Engineer: The target is a phosphoenolpyruvate protein kinase from a Gammaproteobacteria bacterium, possibly just one domain of it.

Target sequence: MNHYLKRWQYLEIACRPQVWRRAIKTALLVGTLLMLINQGDLLMRMQLDRKTVLKIILTYLVPYLVSTTSSVAAIVEHERLAD

The starting design, an 87-residue minibinder: SSEMEEAIERLLEILVSTDFGDEMDEFEEFDAEYVESYFDEYVDYLVRFATGEDDPEEAEELKSYARQTRSQAKELFREVRRRRRRQ

The predicted pose of the binder on its target:
């Protein structure tokens, strides 16, 4: 079997409460930390143009996606070994 | 700045002490090839939705930012794991 999940398997696992709750917690903590590292100067100046707003959104969405995809990988591997 | 560095350190301590879940803590690994493939696909959809086709330079800049952010997130999780092992 190849290493890639079908999209429906990914979505089914990603929608489990333990996955998205963890992903939200990760996004808030990691995203805020990355905001301080990457965007602190712009927040201090209070100049929010469209590109900066999009980067702020991505700063939170990226750790969400990383946490979700890693949780999916871990669940799939665990279920594979149980077979 | 010194104040920014102190805020960053405090957030790292919170991250180290935060329970992210019981059965999934062992699998906070971000190196799997399909993890990167799904990340790239979803970021591409998000950036296309946000920018449309009107500004391809902006779209590429945002994708580059997302990849840089992913690398930063991976390094933070590795640092968190290192700190947890010392406790």
């Amino acid at each position: 079997m190849n290493h890639y999940l079908k999209r429906w398997q990914y979505l089914e696992i990603a929608c489990r409460p333990q996955v998205w709750r963890r992903a939200i917690k990760t996004a808030l903590l990691v995203g805020t930390l990355l905001m301080l590292i990457n965007q602190g100067d712009l927040l201090m100046r209070m100049q929010l143009d469209r590109k900066t707003v999009l980067k702020i959104i991505l700063t939170y969405l990226v750790p969400y996606l990383v946490s979700t995809t890693s949780s999916v990988a871990a669940i799939v591997e665990h279920e594979r070994l149980a077979d | 700045s010194s104040e920014m560095e102190e805020a960053i350190e405090r957030l790292l301590e919170i991250l180290v002490s935060t329970d992210f879940g019981d059965e999934m803590d062992e699998f906070e690994e971000f190196d799997a090839e399909y993890v990167e493939s799904y990340f790239d696909e979803y970021v591409d959809y998000l950036v296309r939705f946000a920018t449309g086709e009107d500004d391809p330079e902006e779209a590429e800049e945002l994708k580059s930012y997302a990849r840089q952010t992913r690398s930063q997130a991976k390094e933070l999780f590795r640092e968190v794991r290192r700190r947890r092992r010392r406790q």

What is the site like?

Analyst: It is mostly helical, with nonpolar target residues such as L29, L33, V62 and V66, and basic ones such as R22, R50 and K55. All structures and outcomes here are computed, and only experiments could confirm them.

Engineer: What does F27E do? The binder's F27, in helix 2, rests against target A74.

Analyst: It ranks about the same, so we keep the starting design. Glutamate finds no steady partner, which suggests the A74 contact contributes little.

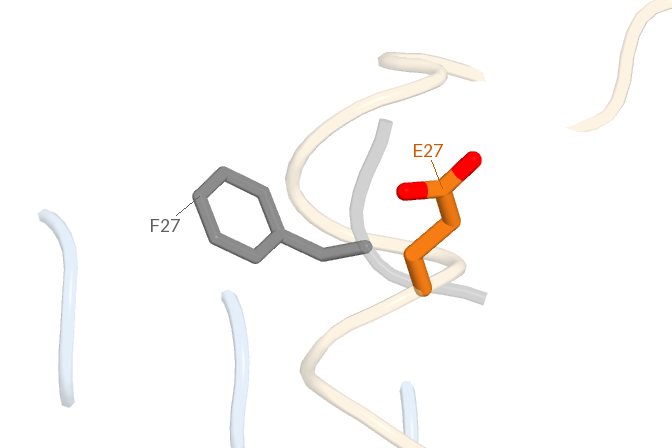
F27E with the old binder overlaid and no target residue near enough to draw; close-ups show old side chains in gray, new ones in orange and target residues in blue. Each close-up shows one of several predicted models, with close polar atoms joined by dashes; the text counts only contacts that most of the models share.

Engineer: And F20Y? This binder loop residue lies against target R22 and T26, with a backbone hydrogen bond to R22.

Analyst: The ranking holds level, and F20 stays. Tyrosine trades T26 for K25 but retains the R22 contacts, as a similar ring on the same backbone might.

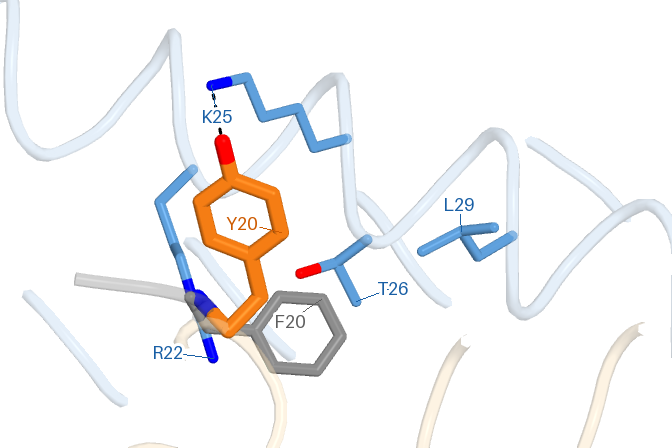
F20Y with target R22, K25, T26 and L29.

Engineer: E58K reverses a charge in binder helix 3, where E58 forms a salt bridge with target R50.

Analyst: There is no real change, and it is not adopted. Lysine puts a positive charge near R50 at no evident cost, so that bridge is probably dispensable.

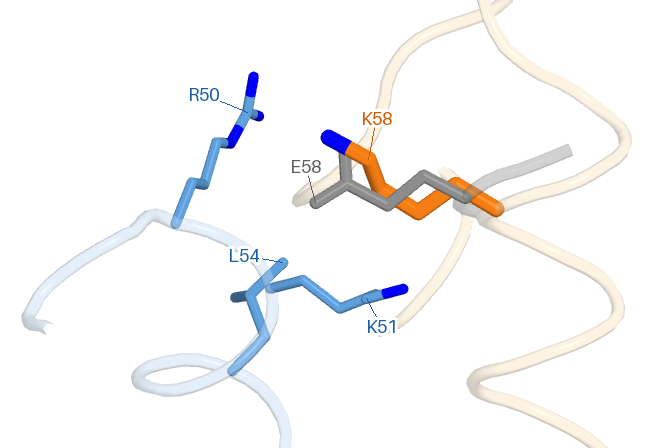
E58K with target R50, K51 and L54.

Engineer: What about M24P in helix 2? The methionine only grazes target R22, A74 and I75.

Analyst: It ranks alongside the starting design, which stands. Proline has no steady target contact. It can disrupt helices, but may be tolerated this near the start of one.

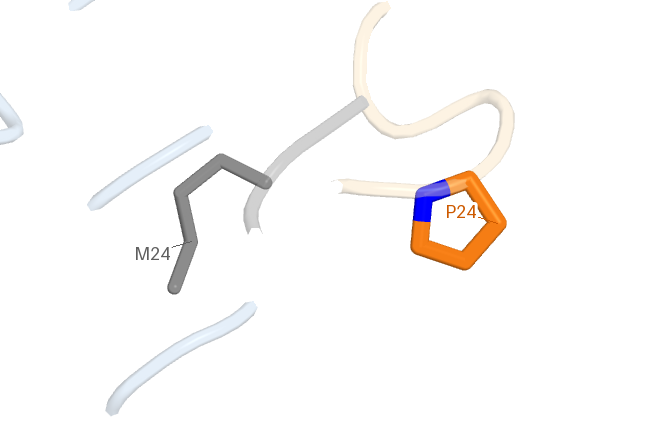
M24P with the old binder overlaid and no target residue close enough to show.

Engineer: F30L replaces a helix 2 ring that sits on target V66 and S70.

Analyst: Neither better nor worse, so F30 remains. Leucine meets the target's A73 and A74 instead, perhaps exchanging one nonpolar contact for another.

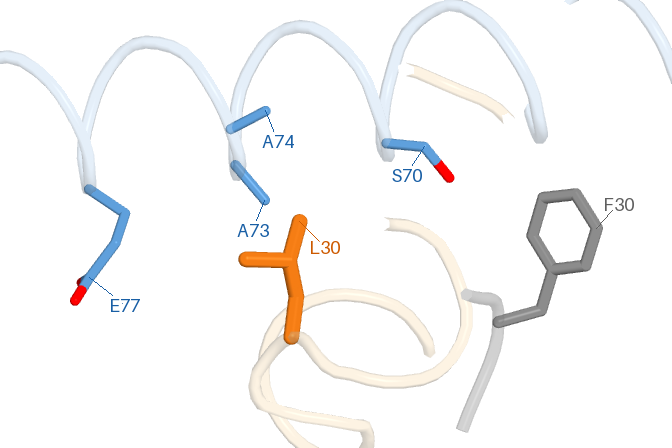
F30L with the old binder overlaid, beside target S70, A73, A74 and E77.

Engineer: How does E26A fare? The binder's E26, also in helix 2, has no consistent target contact.

Analyst: It ranks better and becomes the best design so far. Alanine only brushes target S70, while binder M4 gains target M44 and binder E23 gains target R22; some other contacts drop away. Removing an unpaired charge may let the helix settle closer, though alanine's own contact explains little.

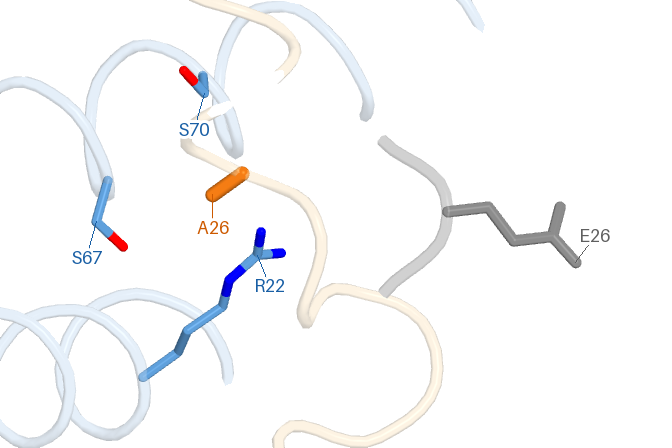
E26A with the old binder overlaid, near target R22, S67 and S70.

Engineer: L15Q is in helix 1, where the leucine nestles against target L29 and V30.

Analyst: This variant ranks worse and is dropped. Glutamine holds no steady contact, and binder M4 loses target L36, G40 and M44. A polar amide probably suits this greasy patch poorly, loosening the helix.

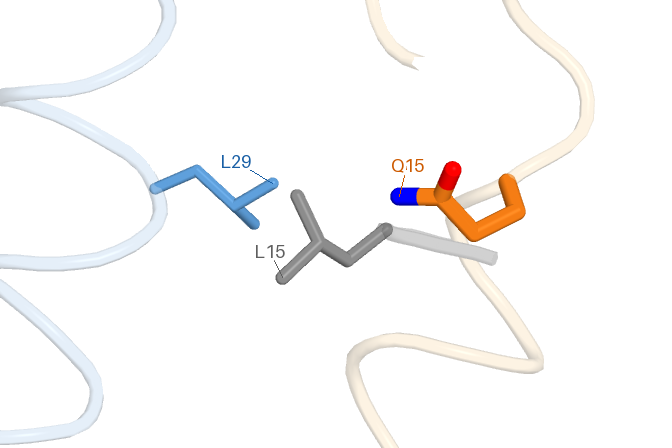
L15Q with the old binder overlaid, next to target L29.

Engineer: And A50T? The binder's A50, in helix 2, hydrogen-bonds through its backbone to target R50.

Analyst: It ties with the best design so far, so alanine stays. Threonine keeps that bond and reaches target L54, apparently too small an addition to matter.

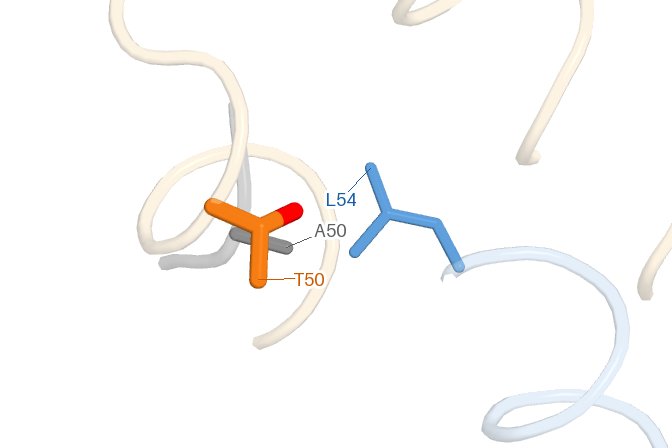
A50T beside target L54.

Engineer: L15I changes the leucine on target L29 and V30 to its isomer.

Analyst: That ranks better and is carried forward with E26A. Isoleucine touches L29 and L33, and binder E23 and M24 gain contacts around target S67 to S71. Taken with the glutamine result, this suggests the position needs a hydrophobic side chain, and that its shape matters too.

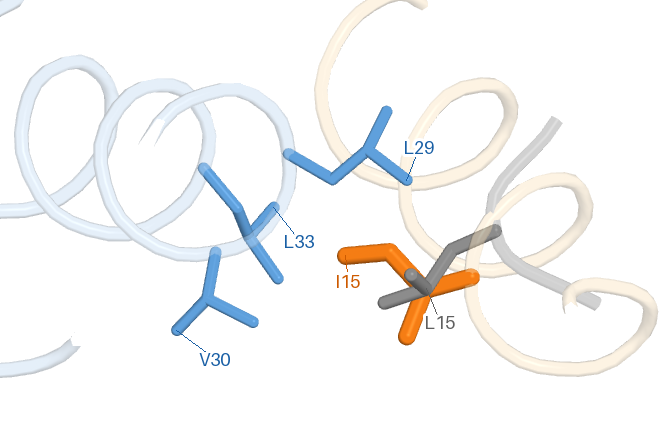
L15I with target L29, V30 and L33.

Engineer: What happens with L11G? In helix 1, L11 leans on target T32 and L33.

Analyst: The ranking is worse, so L11 is retained. Glycine hardly reaches L33, and binder M4 loses target G40 and M44. Removing the side chain likely leaves a gap, and glycine's flexibility may also weaken the helix.

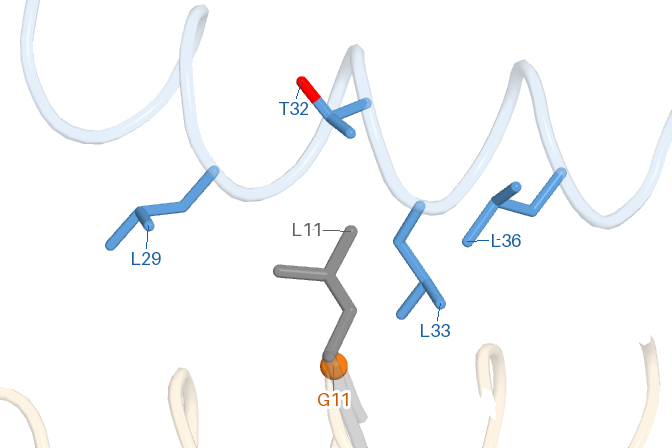
L11G with target L29, T32, L33 and L36.

Engineer: Consider T18Q+Y42F. The binder's loop residue T18 contacts target K25 and L29, while Y42 in helix 2 contacts target Y10 and L65.

Analyst: The pair ranks worse, and neither is kept. Q18 retains L29 and hydrogen-bonds to K25, but binder D19 loses its backbone bond to that lysine. F42 touches L61 and L65, leaving Y10. Either loss could matter, and the two mutations cannot be judged separately.

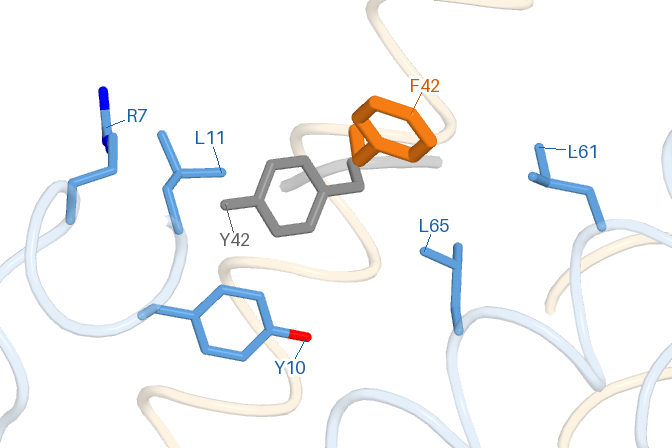
Y42F with target R7, Y10, L11, L61 and L65.

Engineer: What of E29R+A73M? The binder's E29 in helix 2 has no steady partner, and its A73 in helix 3 just skims target L34.

Analyst: Together they rank better, and both join the best design so far. R29 only grazes target E77, whereas M73 reaches V30, P63 and V66. Binder D22 also gains a salt bridge to target R22. Methionine plausibly fills a nonpolar space between target helices, but no variant isolates its effect.

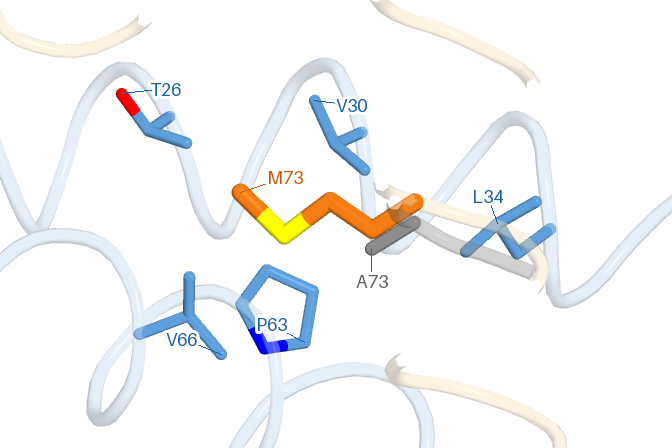
A73M with target T26, V30, L34, P63 and V66.

Engineer: Then E33K+L76M? Binder E33 hydrogen-bonds to the backbone of target M1, and L76 in helix 3 covers target V30 and L33.

Analyst: The ranking is essentially unchanged, so both are left out. K33 has no steady contact, and M76 holds only V30. Binder L12 picks up target L33, which may compensate.

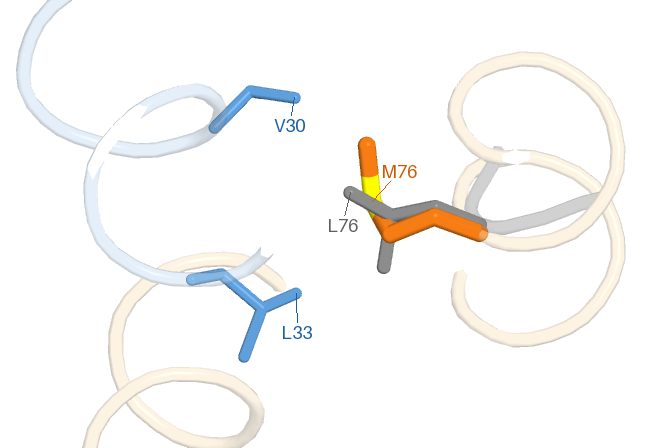
L76M with target V30 and L33.

Engineer: E61Y+L62E alters neighbors in helix 3. E61 forms salt bridges with target K51 and K55, and L62 fits against L54, K55 and L58.

Analyst: Worse than the best design so far, which stays. Y61 touches K55 but forms no salt bridge, and E62 sets a charge against L54 and L58. Lost charge pairing and a carboxylate among leucines could each hurt, though their shares are unknown.

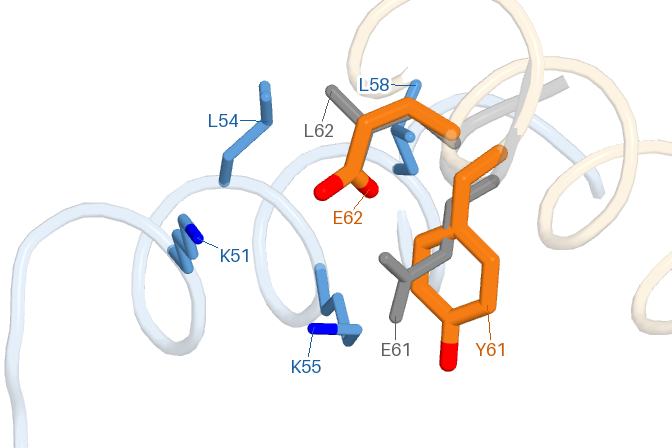
E61Y+L62E with target K51, L54, K55 and L58.

Engineer: How about V35I, in helix 2, where valine touches target T69?

Analyst: It ranks no differently, and valine remains. Isoleucine keeps T69 and adds S70, so there seems to be room for the extra carbon but little reward.

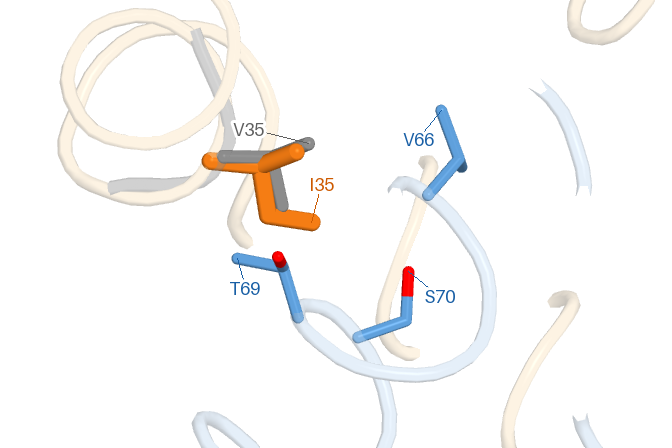
V35I with target V66, T69 and S70.

Engineer: And E41L? By now the binder's E41, in helix 2, only brushes target R7.

Analyst: It comes out about even and is not taken up. Leucine makes no steady contact, suggesting this position is peripheral.

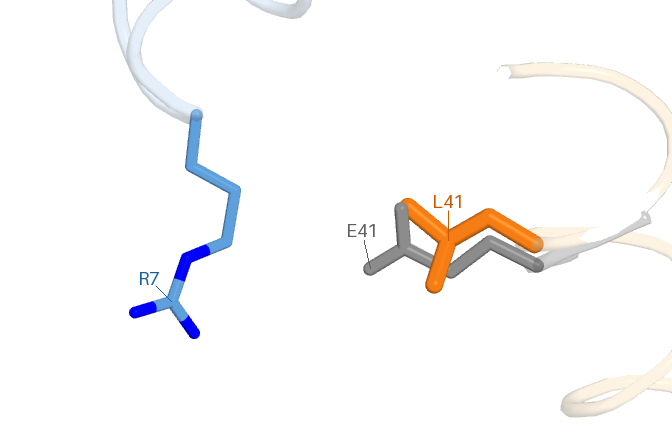
E41L near target R7.

Engineer: Which design is best overall?

Analyst: The one carrying E26A+L15I+E29R+A73M. It ranks far better than the start, with a confidently predicted interface.

Its sequence: SSEMEEAIERLLEIIVSTDFGDEMDAFERFDAEYVESYFDEYVDYLVRFATGEDDPEEAEELKSYARQTRSQMKELFREVRRRRRRQ

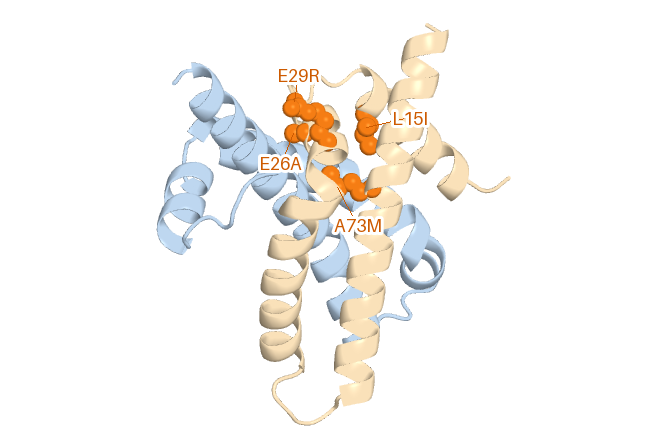
The final complex, with the target in pale blue, the binder in pale orange and side chains that differ from the start as orange spheres.

Engineer: So what does this target want from a binder?

Analyst: The predictions favor hydrophobic coverage of target L29, T32 and L33, with leucine at binder position 11 and isoleucine at 15. They favor alanine over glutamate at 26 and, as a pair, arginine at 29 with methionine at 73, the latter reaching target V30, P63 and V66.

On paired evidence only, they favor keeping binder T18 with Y42, and E61 with L62, where an acid meets the target's lysines and a leucine meets its leucines. Binder M4, I8, Y34, Y38, F39 and Y65 also line the modelled interface but are never varied. Positions 20, 24, 27, 30, 35, 41, 50 and 58 tolerate the substitutions tried without gaining from them. The predictions argue against glycine at 11, a polar side chain at 15 and, less certainly, a charge facing target L54 and L58.